The binder covers a surface of an OB domain-containing protein made of a short helix, a strand whose backbone is open to pairing, and the neighboring loops. Acidic side chains are plentiful here, alongside a small hydrophobic patch. The binder is a nanobody, and residues are numbered sequentially along each chain.

Target sequence: MKIREIKRGMSGISVEGKIVEKSETRRVRTRYGLRSVADVTIQDDTGSIKLSLWEEKIDSVSIGDRVKVSDAYVTEFRNELQLNIPRSGNLEITEENILEL

Starting nanobody: EVQLVESGGGLVQPGGSLRLSCAASGRTSGIKRMAWYRQAPGKGRELVAGIRRRSPPHYADSVKGRFTISRDNAKNTLYLQMNSLRPEDTAVYYCAASTTTDISLGFRSEEAYDYWGQGTLVTVSS

In silico complex, binder last:
Amino acid sequence: MKIREIKRGMSGISVEGKIVEKSETRRVRTRYGLRSVADVTIQDDTGSIKLSLWEEKIDSVSIGDRVKVSDAYVTEFRNELQLNIPRSGNLEITEENILEL
Amino acid sequence: EVQLVESGGGLVQPGGSLRLSCAASGRTSGIKRMAWYRQAPGKGRELVAGIRRRSPPHYADSVKGRFTISRDNAKNTLYLQMNSLRPEDTAVYYCAASTTTDISLGFRSEEAYDYWGQGTLVTVSS
């Protein structure tokens, strides 16, 4: 689905985009202890949206990567929509099989 | 269908340097990311460094500034340059490769890697 089609409260959606920004990693106290989180901005031809990445997913991506999130859900914070990946969700690189060793 | 063979391990004094090599063969065009892991006696296997196309290399905090991961595409070889070696760097070093586009598991997850080498021993002792 295109980024401009994303609305508050959506879940079970797939979104593809290019990472154009990545925040510093921060440590956040949660009910499960301290957790690392960073936000990325993914962009397509219709807009951009924040995607929250937790723990090991943070170091899996870089600015310039083209990614697809699956089974994502949308939340809102300070009037900004935000994508989240539940445990059932997935994060993939969508470039073809061209990886150099 | 991918084979990984490490070399370059040995005995070195504290403060010394070693360069590890990991020769990849077989269907190497499917490799999406590679990493060096290590396992010290009595400990679990831990990430040392990881590399993927279009990303800066990732390093464990304990080796940042001392170790450098790199690759030579013409030789299908992954390297780990280890400088300022310490006794706590003593371990068997393993090369690992992943062939999936799924990056939900980070570099620190052993389950992300489909292929592993047999390891090369690095001993740092005074």

In the nanobody's CDR3 loop, Thr101 and Ile103 pair backbone to backbone with target strand residues Ile93 and Leu91. In CDR2, Arg52 forms a salt bridge with target Asp65, and His58 rests against Asp59 of the target helix. All structures and effects here are computed, with no confirmation by experiment. Each mutant is made from and compared with the baseline, the best design so far.

Replacing CDR3 Phe107 with tryptophan (Phe107Trp) makes predicted affinity much higher. Phenylalanine only grazes target Asp59, whereas tryptophan hydrogen bonds to its backbone. The indole NH, a donor that phenylalanine lacks, plausibly explains the gain. Elsewhere, binder Ser55 switches its hydrogen bond from target Ser62 to Asp65, and binder Arg53 loses a salt bridge to target Glu95. This mutant becomes the baseline.

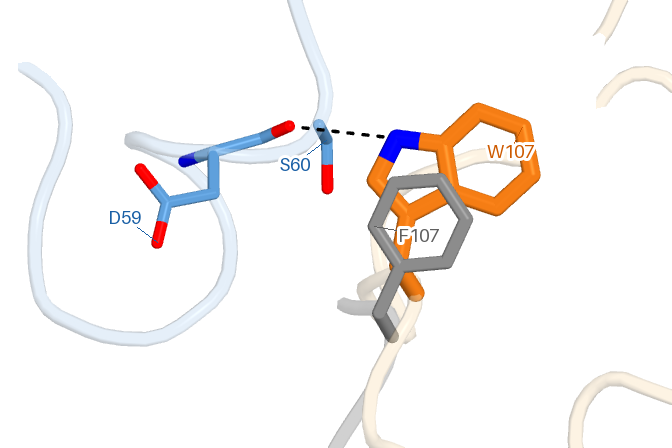
Phe107Trp is shown with the old side chain in gray, the new one in orange, and target Asp59 and Ser60 in blue. Each close-up shows one of several predicted models, with close polar atoms joined by dashes; the text goes by what most predictions agree on, which may be fewer bonds.

With Ser104Asn, also in CDR3, predicted binding is sharply reduced. Serine hydrogen bonds to the backbone of target Leu91 through both its main chain and its hydroxyl. The longer amide may not fit this arrangement, but the mutant cannot be placed reliably on the target, so its contacts are unknown. Serine stays.

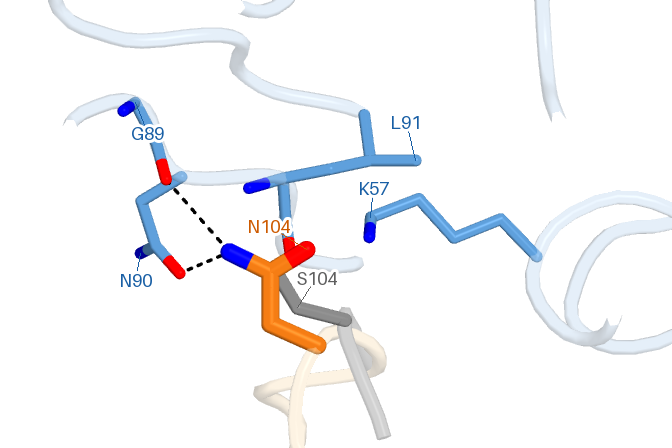
Ser104Asn is shown with target Lys57, Gly89, Asn90 and Leu91.

The CDR3 replacement Thr101Arg is favored by the calculation. The backbone hydrogen bond to target Ile93 persists, and arginine now also lies against that residue. Its long aliphatic stem probably adds hydrophobic contact, while its charge suits the acidic surroundings. Arg101 joins Trp107 in the baseline.

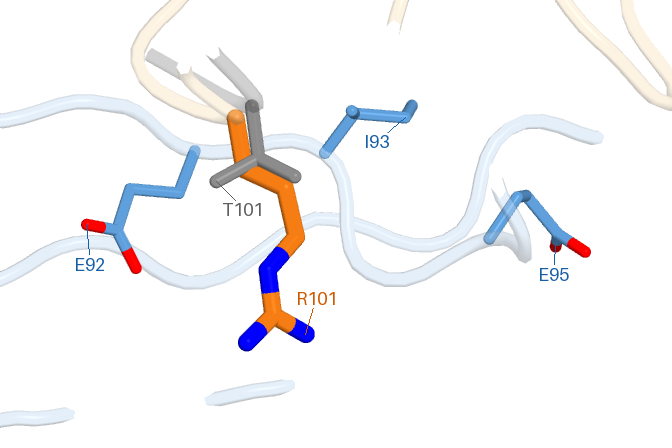
Thr101Arg appears beside target Glu92, Ile93 and Glu95.

Combining Asp102Asn and Ser104Asn in CDR3 has a strongly negative predicted effect. Binder residue 102, formerly in marginal contact, now meets target Asn90 and hydrogen bonds to the Leu91 backbone. Binder residue 104, however, leaves Leu91 and bonds to the backbone of target Pro86 and Gly89. Since Ser104Asn is damaging alone, it is the likelier cause. Neither replacement is kept.

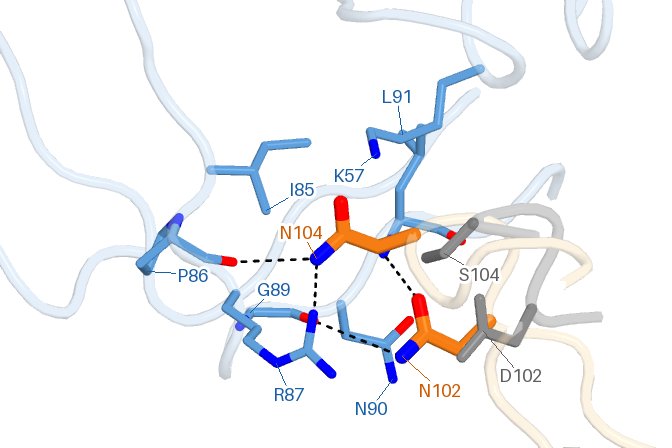
Asp102Asn and Ser104Asn are drawn with target residues including Pro86, Gly89, Asn90 and Leu91.

In CDR1, Lys32Phe leaves predicted binding essentially unchanged. Lysine lies against target Asn97, while phenylalanine settles on the hydrophobic Ile93. The binder shifts, moving its Arg54 from target Glu95 to Glu96 and Asn97, and its Ser55 from target Asp65 to Ser62. Gains and losses appear to cancel, and the baseline stands.

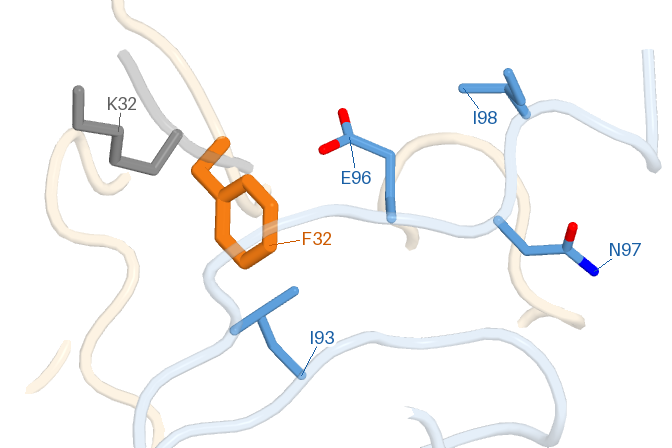
Lys32Phe is shown near target Ile93, Glu96, Asn97 and Ile98.

When Lys32Phe is paired with Arg54Asn in CDR2, predicted affinity is lower. In a shifted pose, Phe32 contacts target Ile93 and Glu96. Binder residue 54 gives up its packing and salt bridge with target Glu95 for hydrogen bonds to Ser62 and Asn97. Lys32Phe alone is neutral, so the cost probably comes from removing a positive charge beside acidic target residues. The pair is discarded.

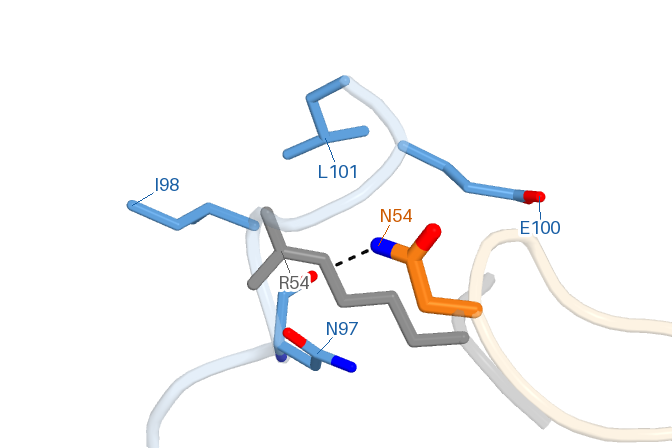
Arg54Asn is shown with target Asn97, Ile98, Glu100 and Leu101, the old binder laid onto the new pose.

The calculation disfavors Pro57Thr in CDR2. Neither residue makes a lasting contact with the target, so contacts do not explain the result. Proline restricts the backbone and may help hold the loop in shape. It is retained.

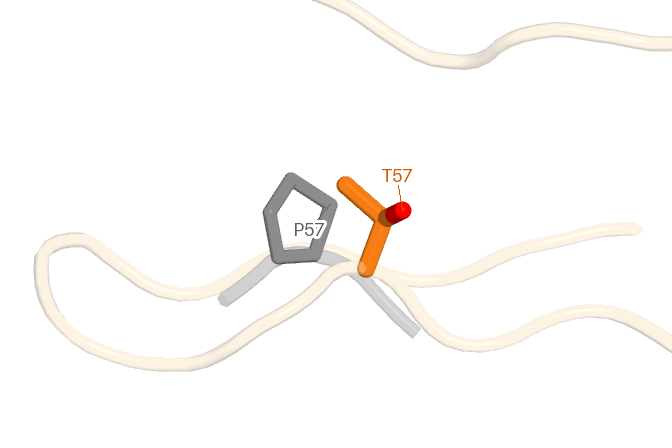
Pro57Thr is shown with no target residue close enough to draw.

For Ser55Gly, in the same loop, the predicted effect is negative. Serine hydrogen bonds to target Asp65, but glycine has no hydroxyl and merely brushes target Ser62. The binder repositions, and its Pro56 and His58 gain contacts with target Asp59. These apparently do not offset the lost bond or the added flexibility, and the baseline keeps serine.

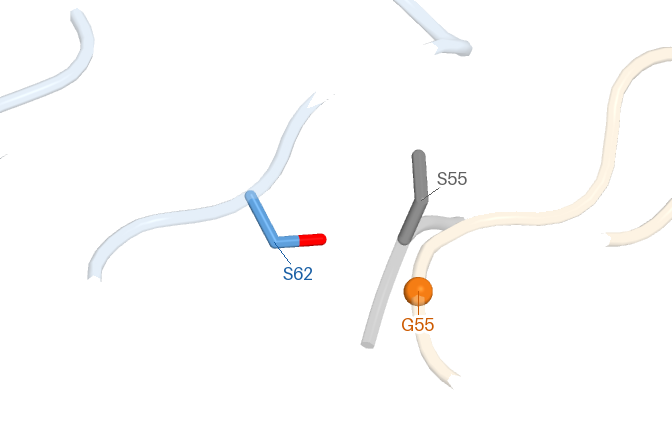
Ser55Gly appears beside target Ser62, with the old binder superimposed on the new pose.

A mutant carrying Thr28Ile in CDR1 and Ile103Met in CDR3 has much lower predicted affinity. Binder residue 28 loses only a faint contact with target Leu99. Met103 still pairs with target Leu91 and lies against Leu91 and Ile93, but no longer packs against Ser60 or Glu92. Binder Arg108 also loses a salt bridge to target Asp59. Flexible methionine may fit this patch less well than a branched side chain, although the two replacements are not tested separately. Both are dropped.

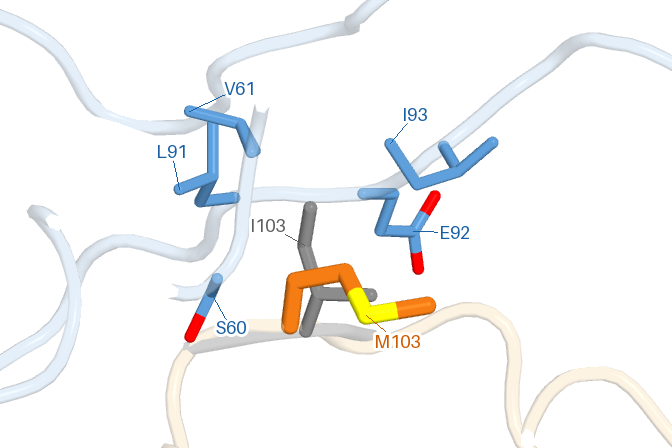
Ile103Met is drawn among target Ser60, Val61, Leu91, Glu92 and Ile93.

Arg52Asp reverses a charge in CDR2 and is strongly disfavored. Arginine forms a salt bridge with target Asp65, hydrogen bonds to the Ser60 backbone and leans on Ile93. No dependable pose emerges for the mutant, but a short, negative side chain would be expected to lose these contacts and repel Asp65. Arginine remains.

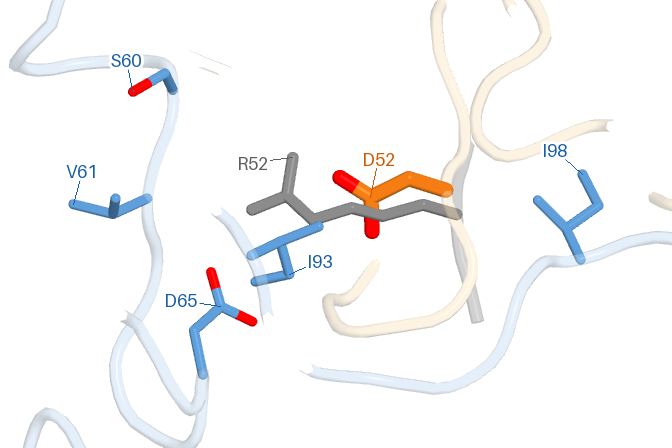
Arg52Asp, laid onto the earlier design's pose, is shown with target residues including Ser60, Asp65 and Ile93.

Predicted binding is reduced by Pro56Gly in CDR2. The proline ring rests against target Ser62, which glycine hardly reaches. Lost packing and a looser loop could both contribute, and the replacement is set aside.

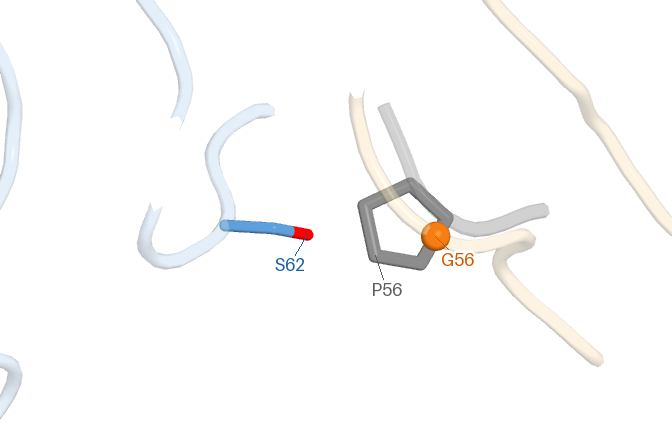
Pro56Gly is shown next to target Ser62.

Gly106Leu in CDR3 has a large negative predicted effect. Glycine sits in light contact with Glu56 and Ser60 of the target helix. Leucine may be too bulky there, or the loop may need a conformation that only glycine adopts easily. The mutant's placement is too uncertain to tell, and glycine is kept.

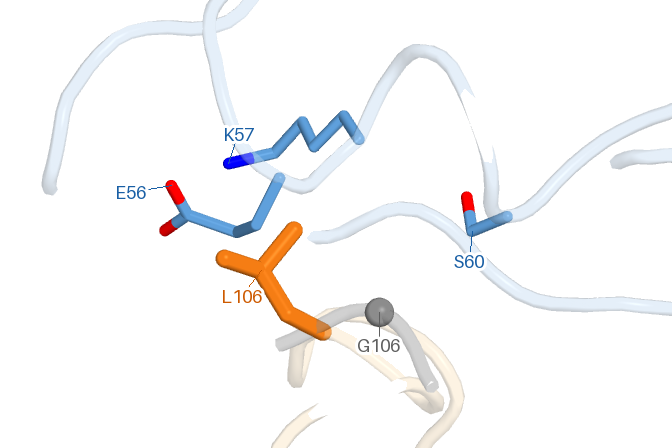
Gly106Leu, superimposed on the earlier design's pose, appears with target Glu56, Lys57 and Ser60.

With Lys32Phe in CDR1 and Ile103Val in CDR3 together, predicted binding is improved. Binder residue 32 again moves from target Asn97 to Ile93. Valine loses contact with target Glu92 but preserves the backbone pairing with Leu91 and the packing against Ser60, Leu91 and Ile93. The pose shifts, and binder Arg101 gains a hydrogen bond to the target Ile93 backbone. Because Lys32Phe alone is neutral, the smaller branched residue seems to make the difference, though it may need Phe32 to do so. Both enter the baseline.

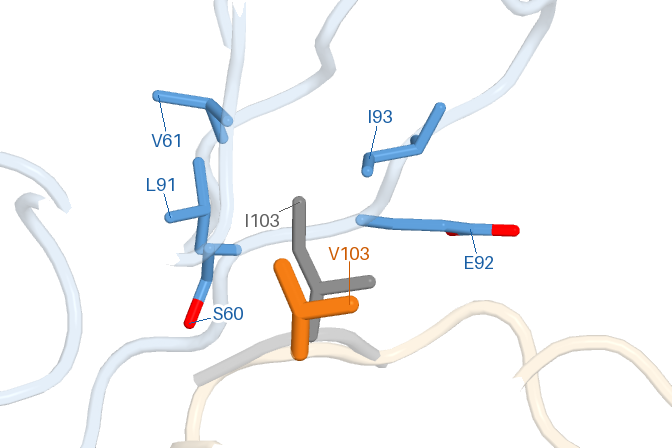
Ile103Val is shown among target Ser60, Val61, Leu91, Glu92 and Ile93.

The CDR3 mutant Asp102Ser has about the same predicted affinity as this baseline. Aspartate only skims the target strand, whereas serine hydrogen bonds to target Asn90 and the Leu91 backbone. Meanwhile, the salt bridge to target Glu96 passes from binder Arg101 to Arg52. New hydrogen bonds need not bring a net gain, perhaps because they replace bonds to water. Asp102 stays.

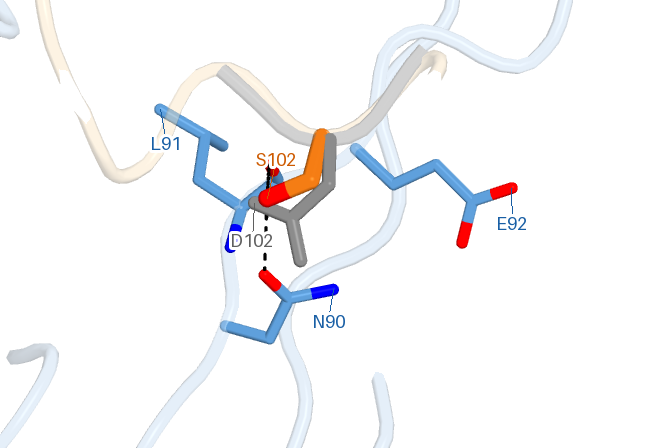
Asp102Ser appears alongside target Asn90, Leu91 and Glu92.

Introducing Pro56Leu in CDR2 with Ser104Arg in CDR3 greatly reduces predicted binding. Binder residue 56 trades a slight contact with target Ser62 for one with target Leu101. Arg104 lies against target Asn90, without serine's hydrogen bonds to Lys57 and Leu91, and binder Arg53 and Arg101 lose their salt bridges to target Glu96. The result fits a need for a small residue at 104, but the proline replacement may share the cost. Neither is carried forward.

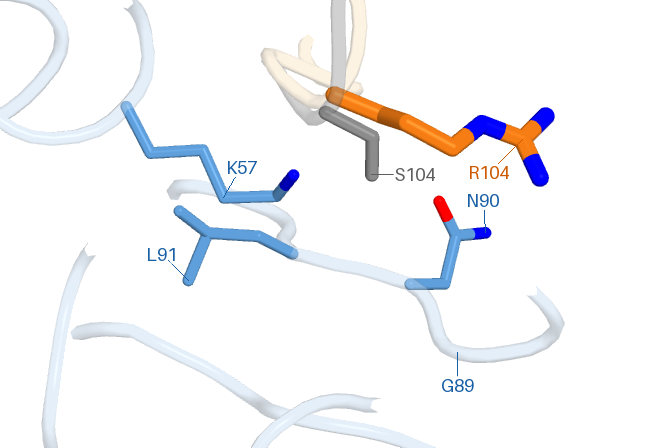
Ser104Arg is drawn with target Lys57, Gly89, Asn90 and Leu91.

His58Lys in CDR2 together with Trp107Thr in CDR3 is heavily disfavored by the calculation. Lysine contacts target Asp59 as histidine does, but threonine loses tryptophan's packing and hydrogen bond there. The binder shifts, and its Arg101 loses the salt bridge to target Glu96. Removal of the indole is a plausible cause, though this pair does not isolate it. The baseline is retained.

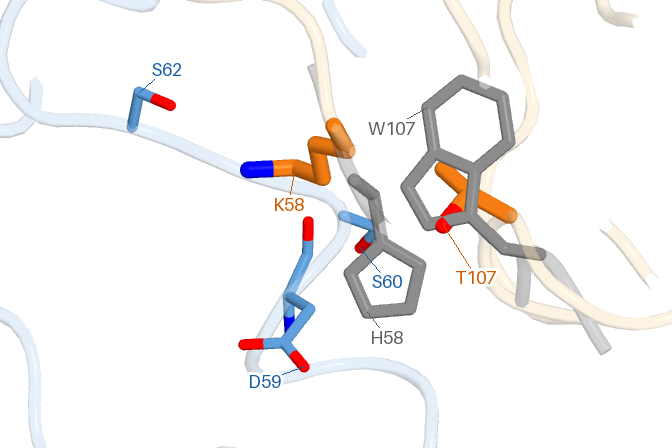
His58Lys and Trp107Thr are shown with target Asp59, Ser60 and Ser62.

For Arg52Ile in CDR2, predicted affinity is far lower. Isoleucine touches target Ser60 but lacks arginine's salt bridge to Asp65 and its contact with Ile93. A new salt bridge from binder Arg108 to target Glu56 does not compensate. With both acidic and hydrophobic substitutes disfavored, position 52 appears to need arginine's reach and charge, and arginine is kept.

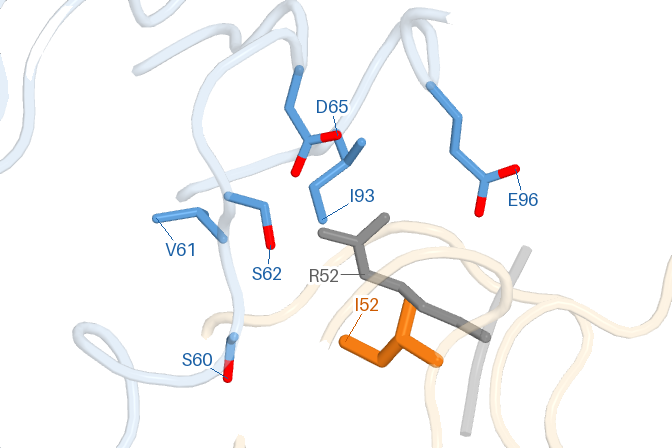
Arg52Ile appears among target residues including Ser60, Asp65, Ile93 and Glu96.

The predicted effect of Arg54Lys in CDR2 is neutral. Arginine lies against target Glu96 and Asn97, and lysine keeps only the Glu96 contact. Set beside the asparagine result, this suggests that a long, positive side chain is sufficient here. The baseline does not change.

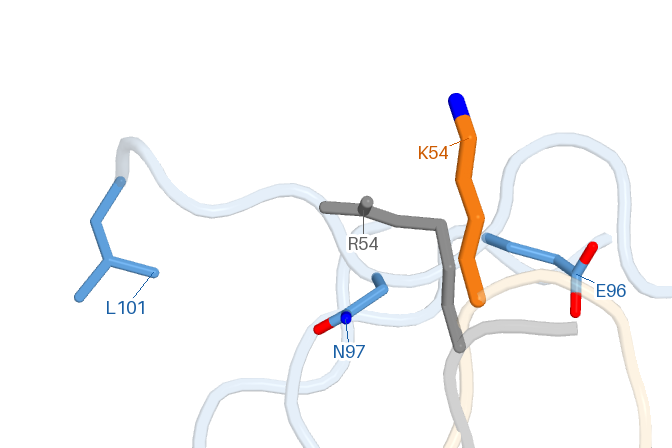
Arg54Lys is shown near target Glu96, Asn97 and Leu101.

The best design overall carries Lys32Phe, Thr101Arg, Ile103Val and Phe107Trp. Its predicted affinity is much higher than that of the starting nanobody, and its interface is modelled with confidence.

Final nanobody: EVQLVESGGGLVQPGGSLRLSCAASGRTSGIFRMAWYRQAPGKGRELVAGIRRRSPPHYADSVKGRFTISRDNAKNTLYLQMNSLRPEDTAVYYCAASTTRDVSLGWRSEEAYDYWGQGTLVTVSS

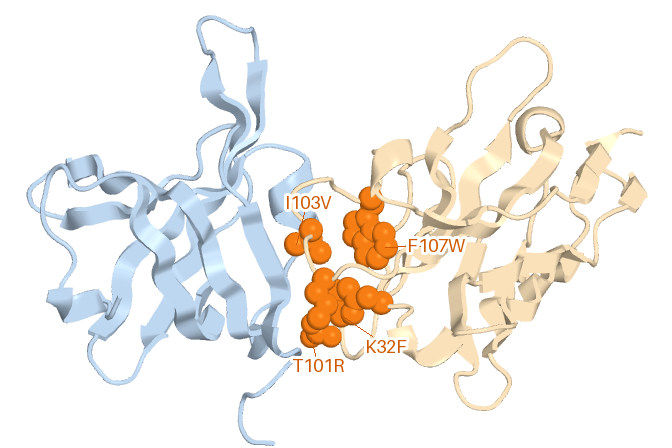
The whole final complex is shown with the target in pale blue, the binder in pale orange, and side chains that differ from the start as orange spheres.

On this target, the predictions favor a binder whose CDR3 pairs with the backbone of target Leu91 and Ile93, using arginine at 101, a compact branched residue such as valine at 103, and serine at 104. Against the target helix, they favor glycine at 106 and tryptophan at 107, which both covers target Asp59 and hydrogen bonds to its backbone. The acidic surface suits long, positive binder side chains, above all Arg52 facing target Asp65, along with arginine or lysine at 54. Phenylalanine at 32 fits against target Ile93 but brings no predicted gain alone.

The calculations argue against removing the charge at binder positions 52 or 54, enlarging residues 104 or 106, and replacing Ser55, Pro56 or Pro57, which may help shape CDR2. Methionine at 103 and threonine at 107 are also suspect, although each is disfavored only as part of a pair.